A proline on a short loop between strands marks the site studied here, on a phage integrase from Hyphomicrobiales (the sequence may represent just one domain). Beside it lie lysines, arginines and tyrosines, with helices and an acidic loop farther along. The binder was a nanobody of 120 residues, numbered sequentially rather than by an antibody scheme. All structures were computed, and every statement about binding comes from prediction, not measurement.

Target: MENRHPMRSDDFSRYVVKHPASGIYRYYRRVPTVVAHLDKRAHVKKSLKTKDLKTALERAEQVHEAAENFWRALLAGNNNEHAFARY

Starting nanobody: QVQLQESGGGLVQAGGSLRLSCAASGSISNANNLGWYRQAPGKQRELVAAIYGGDETYYANSVKGRFTISRDNAANTVYLQMNSLKPEDTAVYYCNVTRILLTGRQYDYWGQGTQVTVSS

In the starting model, the binder's Leu47, Ala50, Tyr52 and Tyr58 surrounded that proline, the target's Pro20. Asn32 and Asn33 of CDR1 hydrogen-bonded to the target's backbone, while Ile100 of CDR3 lay against the target's Val16 and Leu53. Each variant was built on, and compared with, the best design so far, called the template.

## Variant 1: positions 56 and 106

With E56D+Q106E, predicted binding improved relative to the starting design. In CDR2, Glu56 had rested against the target's Tyr28, whereas the shorter Asp formed salt bridges with Arg26 and Lys45. In CDR3, Glu106 kept the glutamine's hydrogen bond to the target's Tyr25 and added a salt bridge to Lys18. Both carboxylates suited these basic strands, although their contributions could not be separated. This variant became the template.

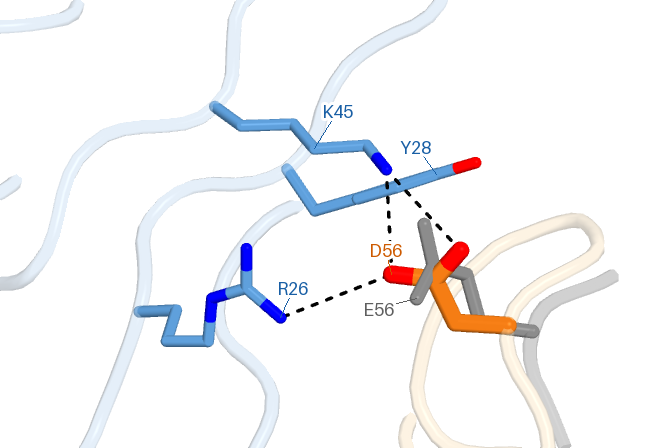
E56D near the target's Arg26, Tyr28 and Lys45, with the old side chain gray, the new one orange and target residues blue. These views use one predicted model apiece and draw its polar contacts as dashes; the text follows the consensus of the predictions, so the two can differ.

## Variant 2: positions 53 and 55

Against the target, G53I+D55F was predicted to perform far worse than the template. No reliable complex emerged. In CDR2, Gly53 had grazed the target's Val17 and Tyr28, and Asp55 had hydrogen-bonded to Tyr28. Phenylalanine lacks the polar side chain for such bonding, and isoleucine may have crowded the turn.

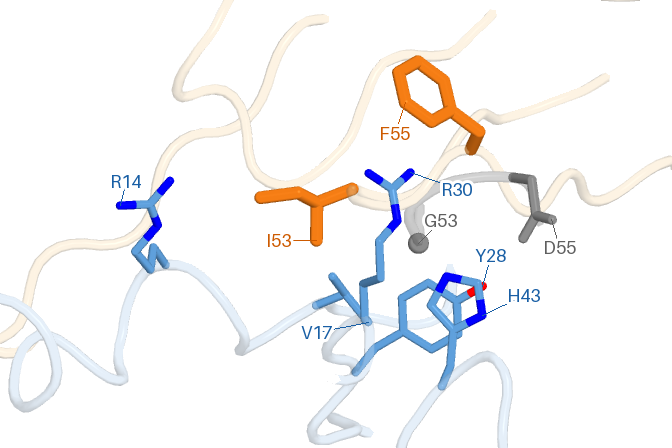
G53I+D55F beside the target's Val17, Tyr28 and Arg30.

## Variant 3: positions 54 and 100

G54W+I100V left the binder's predicted hold looser. Trp54 in CDR2 reached the target's Tyr28 and Arg30, where glycine had offered almost nothing. Val100, however, kept only the Leu53 contact and the backbone hydrogen bond to Ser13, losing the target's Val16 and Tyr25. The smaller side chain may have underfilled this hydrophobic patch, though tryptophan could also have carried a cost.

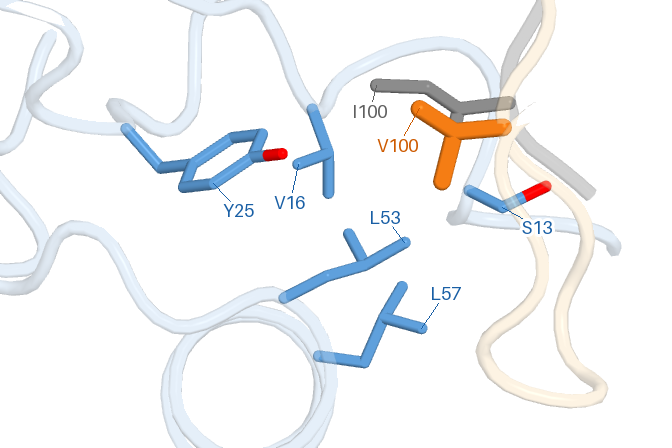
I100V among the target's Val16, Tyr25 and Leu53.

## Variant 4: positions 32 and 33

Following N32D+N33R, the binder was expected to bind far more weakly. It could no longer be placed with confidence. Asn32 had hydrogen-bonded to the backbone of the target's Ser13 and Val16, and Asn33 to that of Lys18. An amide both donates and accepts hydrogen bonds; aspartate's side chain cannot donate, and arginine brings length and positive charge near a lysine.

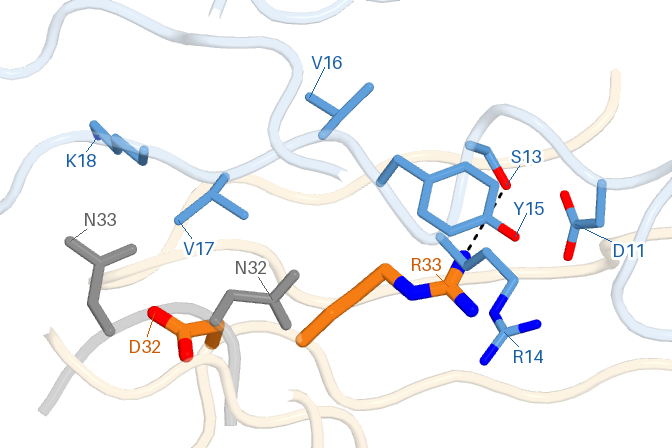
N32D+N33R along the target's Ser13, Val16 and Lys18.

## Variant 5: positions 56 and 102

For predicted binding, D56G+L102P was detrimental. Gly56 gave up the salt bridges to the target's Arg26 and Lys45. In CDR3, Leu102 had covered the target's Asp11, Phe12 and Ser13, with a backbone hydrogen bond to Ser13; proline, which has no backbone NH, merely brushed that serine. The binder's Ala50 and Tyr52 also left the target's Pro20, although Tyr52 gained Tyr28.

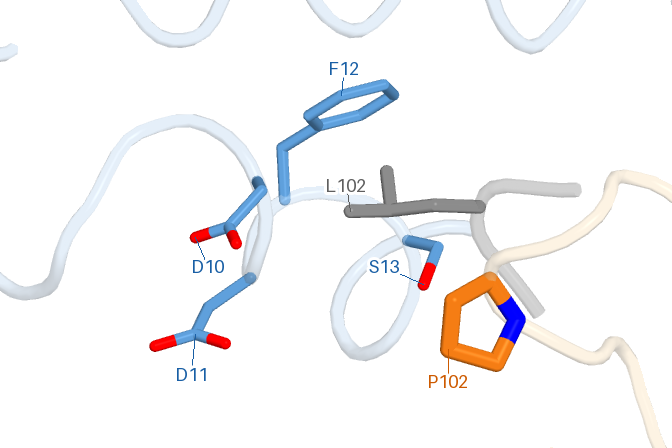
L102P next to the target's Asp11, Phe12 and Ser13.

## Variant 6: positions 102 and 104

Under L102Y+G104D, predicted binding remained about the same. Tyr102 kept the backbone bond to the target's Ser13 but leaned on Asp10 instead of Asp11 and Phe12. In CDR3, Asp104 met the target's Lys54 and Leu57, extending glycine's slight contact with that helix, while Ile100 lost the target's Leu53. Gains and losses perhaps cancelled, and the template was retained.

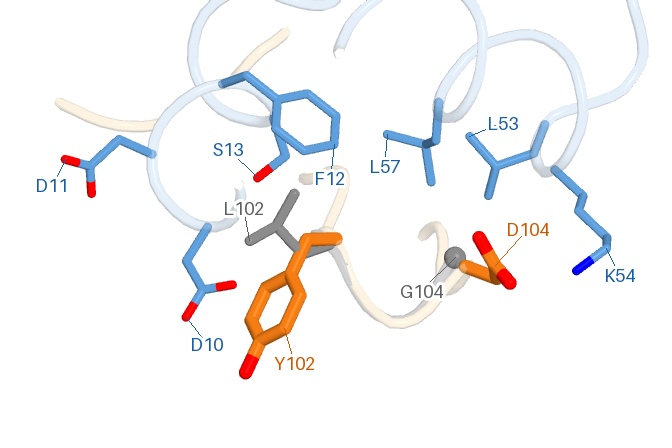
L102Y+G104D with the target's Asp10, Ser13, Lys54 and Leu57.

## Variant 7: positions 53 and 102

The G53I+L102D form performed far worse than the template in the prediction. Its position on the target was unresolved. Aspartate replaced a leucine beside the target's Asp10 and Asp11, inviting repulsion. Yet G53I had also been present in variant 2, so crowding at position 53 might have sufficed.

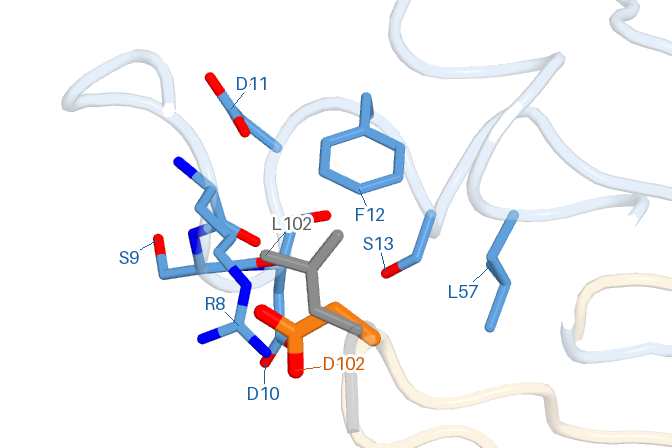
L102D near the target's Asp10, Asp11 and Phe12.

## Variant 8: positions 52 and 101

Y52R+L101I left the modelled hold much looser. Tyr52 had lain against the target's His19 and Pro20. Arginine instead hydrogen-bonded to Tyr28 and approached the like-charged Arg26, while the binder's Asp56 and Tyr58 lost the target's Lys45 and Ala21, respectively. Position 101 in CDR3 stayed peripheral, making the exchange of a ring for a positive charge the likelier cause.

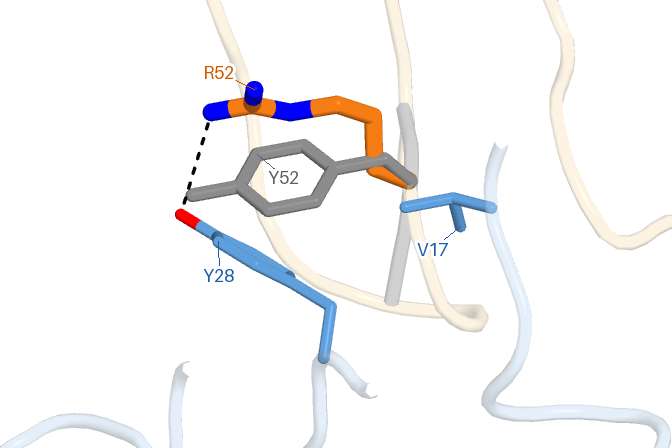
Y52R near the target's Val17 and Tyr28, with the old binder laid onto the new pose.

## Variant 9: positions 55 and 100

After D55G+I100L, computed binding was far weaker. The model gave no dependable arrangement. Glycine removed a side chain that had hydrogen-bonded to the target's Tyr28. Leucine matches isoleucine in size but branches farther from the backbone, and may have fitted poorly among the target's Val16, Tyr25 and Leu53.

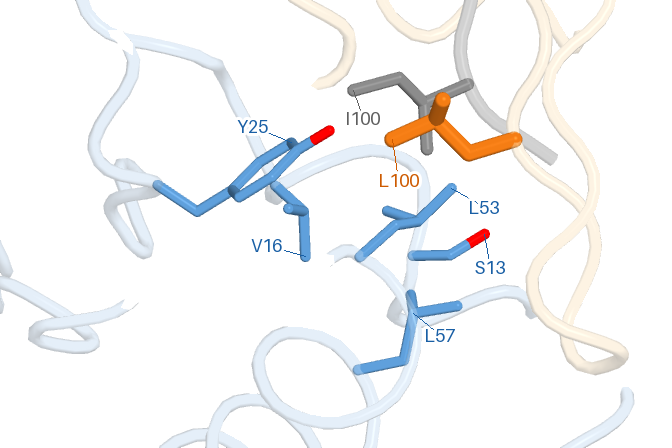
I100L facing the target's Val16, Tyr25 and Leu53.

## Variant 10: positions 30 and 50

As far as predicted binding went, N30E+A50V was detrimental. Asn30 in CDR1 had no stable partner, and glutamate put a negative charge near the target's Asp11. Valine lost Ala50's contact with the target's Pro20, and the binder's Tyr52 lost His19. Repulsion, or too much bulk beside the proline, could have been responsible.

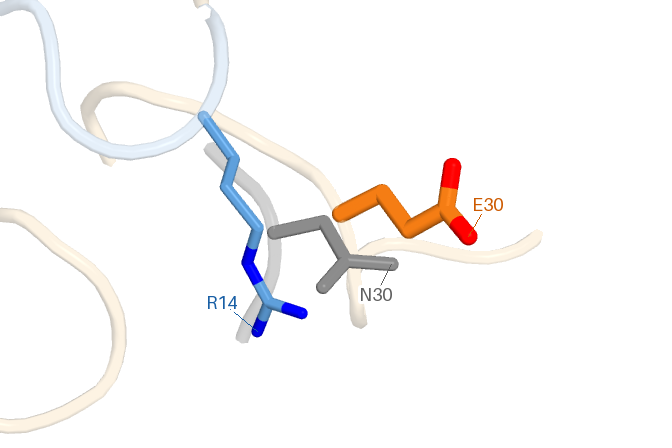
N30E near the target's Arg14.

## Variant 11: positions 33 and 53

With N33D+G53Y, predicted binding deteriorated sharply. No credible docking was found. Aspartate changed the amide that had bonded to the backbone of the target's Lys18, and tyrosine put a large ring where glycine had skimmed the target's Val17 and Tyr28. Either could have disrupted the fit.

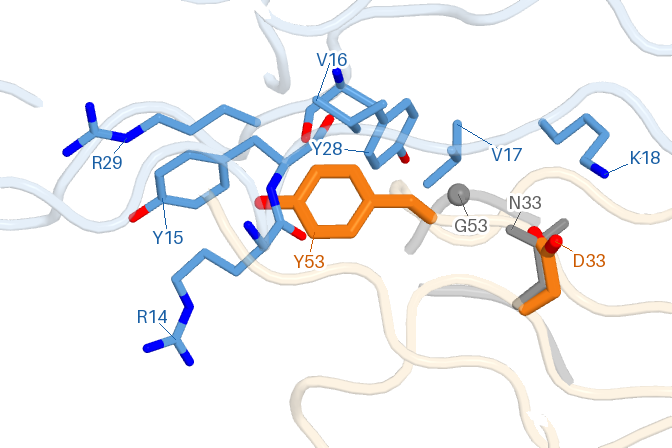
N33D+G53Y laid onto the earlier design's pose, near the target's Val17, Lys18 and Tyr28.

## Variant 12: positions 101 and 106

Against the target, L101P+E106L was expected to perform worse than the template. Pro101, like leucine, only skirted the target's Ser13 and Leu57. Leu106 could make neither the salt bridge to the target's Lys18 nor the hydrogen bond to Tyr25. Losing these polar links was the plainest explanation, though proline may also have constrained CDR3.

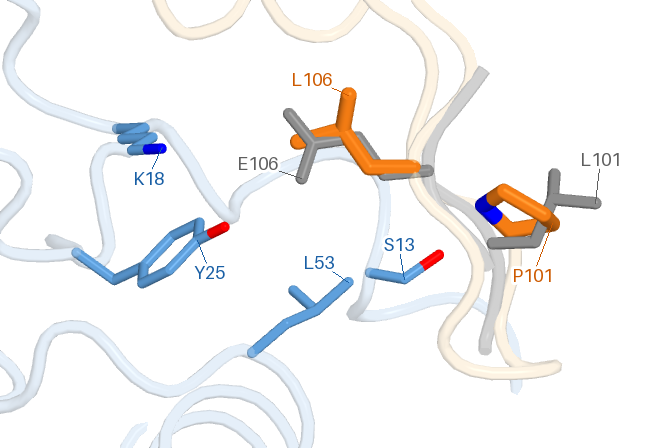
L101P+E106L with the target's Ser13, Lys18, Tyr25 and Leu53.

## Variant 13: positions 53 and 100

G53S+I100M left the predicted hold far looser. The complex could not be modelled reliably. Even serine adds bulk and restricts the backbone angles open to glycine. Methionine, longer and more flexible than isoleucine, may have been a poor match for the target's Val16, Tyr25 and Leu53.

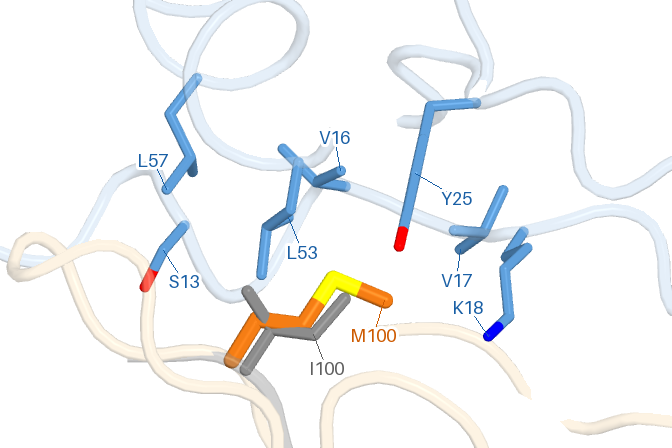
I100M beside the target's Val16, Tyr25 and Leu53.

## Variant 14: positions 52 and 56

Following Y52R+D56I, the binder was predicted to bind much more weakly. It found no well-defined placement. The mutations removed both the ring against the target's His19 and Pro20 and the carboxylate paired with Arg26 and Lys45. CDR2 thus became more positive opposite a basic surface, a probable mismatch.

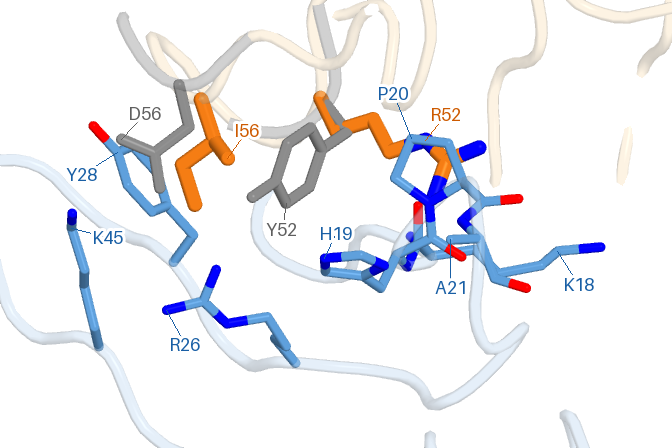
Y52R+D56I laid onto the earlier design's pose, near the target's Pro20, Arg26 and Lys45.

## Variant 15: positions 50 and 106

For computed binding, A50E+E106D was severely detrimental. The binding geometry became uncertain. Glutamate placed a large, charged group where alanine had met the target's nonpolar Pro20. Asp106 preserved its charge but may have been too short to reach the target's Lys18 and Tyr25.

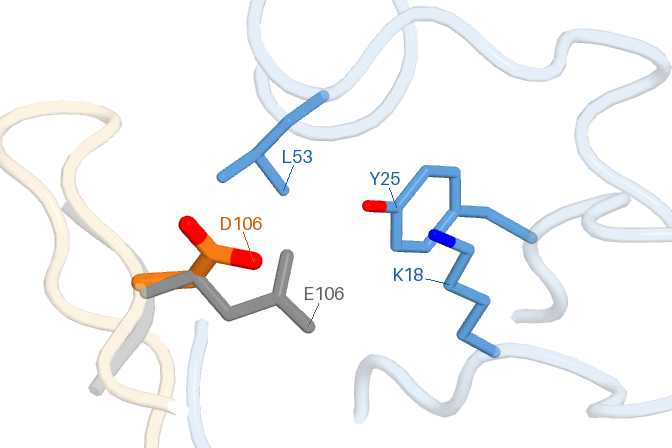
E106D opposite the target's Lys18 and Tyr25.

## Variant 16: positions 98 and 104

With T98Y+G104R, predicted binding improved. Thr98 in CDR3 had made no lasting contact, but tyrosine lay against the target's Lys18 and hydrogen-bonded to Tyr25. Arg104 stretched along the target's Lys54 and Leu57. The binder's Glu106 lost its salt bridge to Lys18 but gained the target's Leu53, and Ile100 gained Leu57. Aspartate at 104 had reached the same helix residues without net benefit, hinting that Tyr98 mattered, though neither mutation was tested alone. This variant became the template.

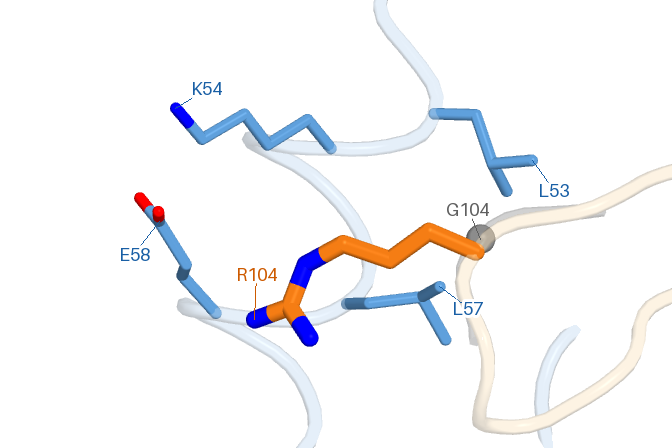
G104R along the target's Leu53, Lys54 and Leu57.

## Variant 17: positions 54 and 102

The G54V+L102R form was predicted to perform better than the template. Val54 met the target's Arg30 and His43, which glycine had not reached. Arg102 formed a salt bridge with the target's Asp10 and stayed against Asp11, giving up leucine's contacts with Phe12 and Ser13. The binder's Arg104 now touched Phe12, and Asp56 hydrogen-bonded to the target's Tyr28, although Ile100 lost Tyr25. Charge pairing and added surface plausibly both helped, and the variant became the template.

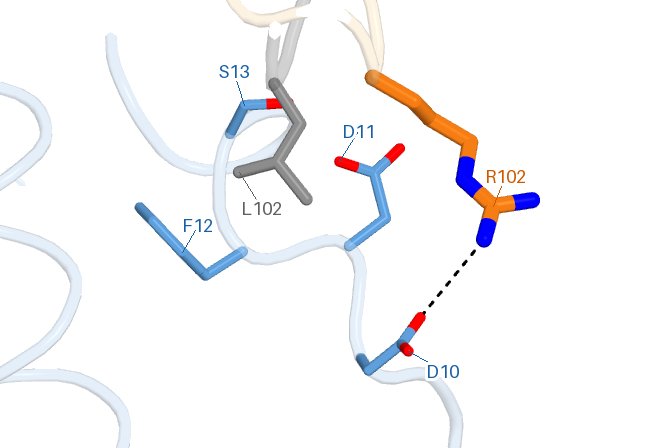
L102R at the target's Asp10, Asp11 and Phe12.

## Variant 18: positions 32 and 101

N32L+L101F left the expected hold much looser. No trustworthy complex resulted. Leucine's side chain could not reproduce Asn32's hydrogen bonds to the backbone of the target's Ser13 and Val16. Since Leu101 had scarcely met the target, the lost amide seemed the likelier cause, though the larger phenylalanine could have interfered.

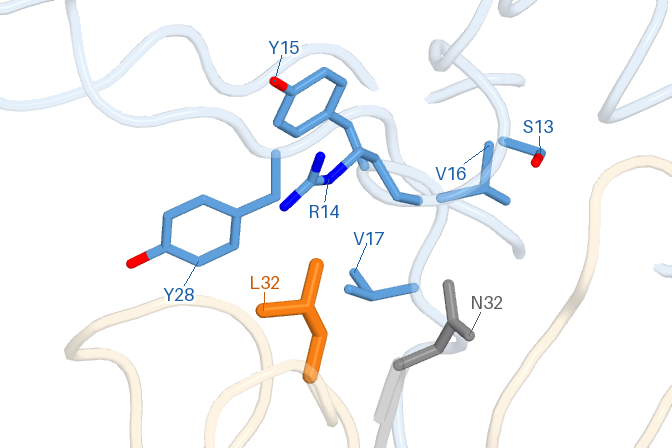
N32L beside the target's Ser13, Arg14 and Val16.

## Variant 19: positions 30 and 53

After N30G+G53N, modelled binding was far weaker. Position 30 still had no partner, but Asn53 met the target's Tyr15 and the binder shifted. Asn33 lost its bond to the backbone of the target's Lys18, and Leu47 and Ala50 left Pro20. New contacts, from the binder's Tyr37 to Pro20 and Asp56 to the target's His43, apparently did not compensate. A side chain at 53 again seemed incompatible with the original fit.

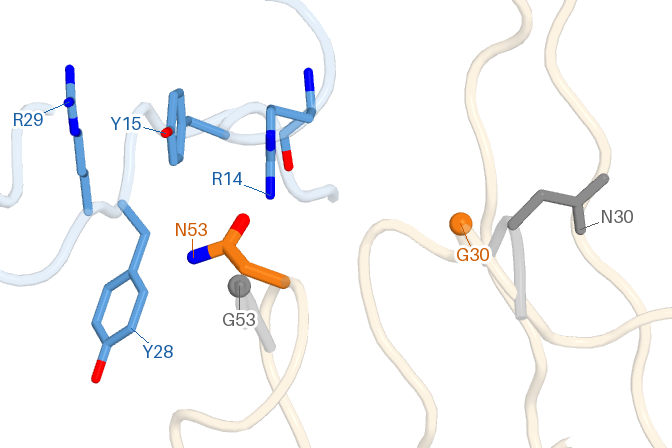
N30G+G53N near the target's Arg14, Tyr15 and Tyr28, with the old binder laid onto the new pose.

## The resulting design

The best design overall was variant 17, carrying G54V+E56D+T98Y+L102R+G104R+Q106E. It was predicted to bind far better than the starting nanobody, although its modelled interface was only moderately confident.

Final nanobody: QVQLQESGGGLVQAGGSLRLSCAASGSISNANNLGWYRQAPGKQRELVAAIYGVDDTYYANSVKGRFTISRDNAANTVYLQMNSLKPEDTAVYYCNVYRILRTRREYDYWGQGTQVTVSS

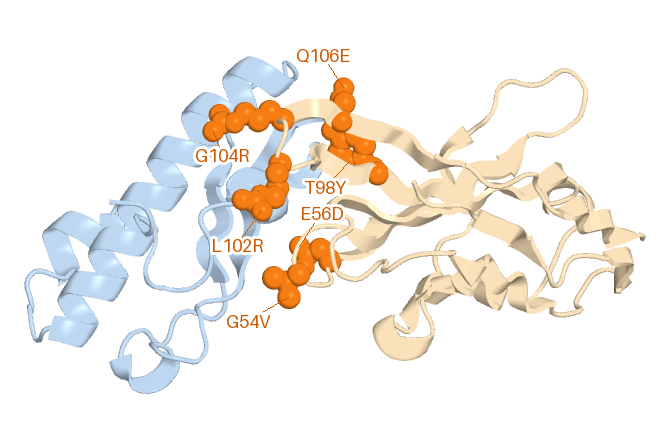
The whole final complex, with the target pale blue, the binder pale orange and side chains differing from the start as orange spheres.

## What the target wants

Because mutations came in pairs, preferences at single positions remained inferences. The predictions favored keeping the original core: asparagines at 32 and 33 to bond with the target's backbone, and Leu47, a small Ala50, Tyr52 and Tyr58 around its Pro20. They also favored isoleucine at 100, against the target's Val16, Leu53 and Leu57, and glycine at 53.

Around this core, they favored side chains matched to the local surface. On the target's strands, Asp56 paired with Lys45, Val54 covered Arg30 and His43, and Tyr98 and Glu106 hydrogen-bonded to Tyr25. Elsewhere, arginines at 102 and 104 paired with the target's Asp10 and Glu61, respectively.

The predictions argued against any tested side chain at 53, replacing the two asparagines or Asp55, enlarging Ala50, reshaping Ile100, and removing the carboxylates at 56 and 106. They likewise disfavored like charges face to face: arginine at 52 near the target's Arg26, or acidic residues at 30 and 102 near its Asp10 and Asp11.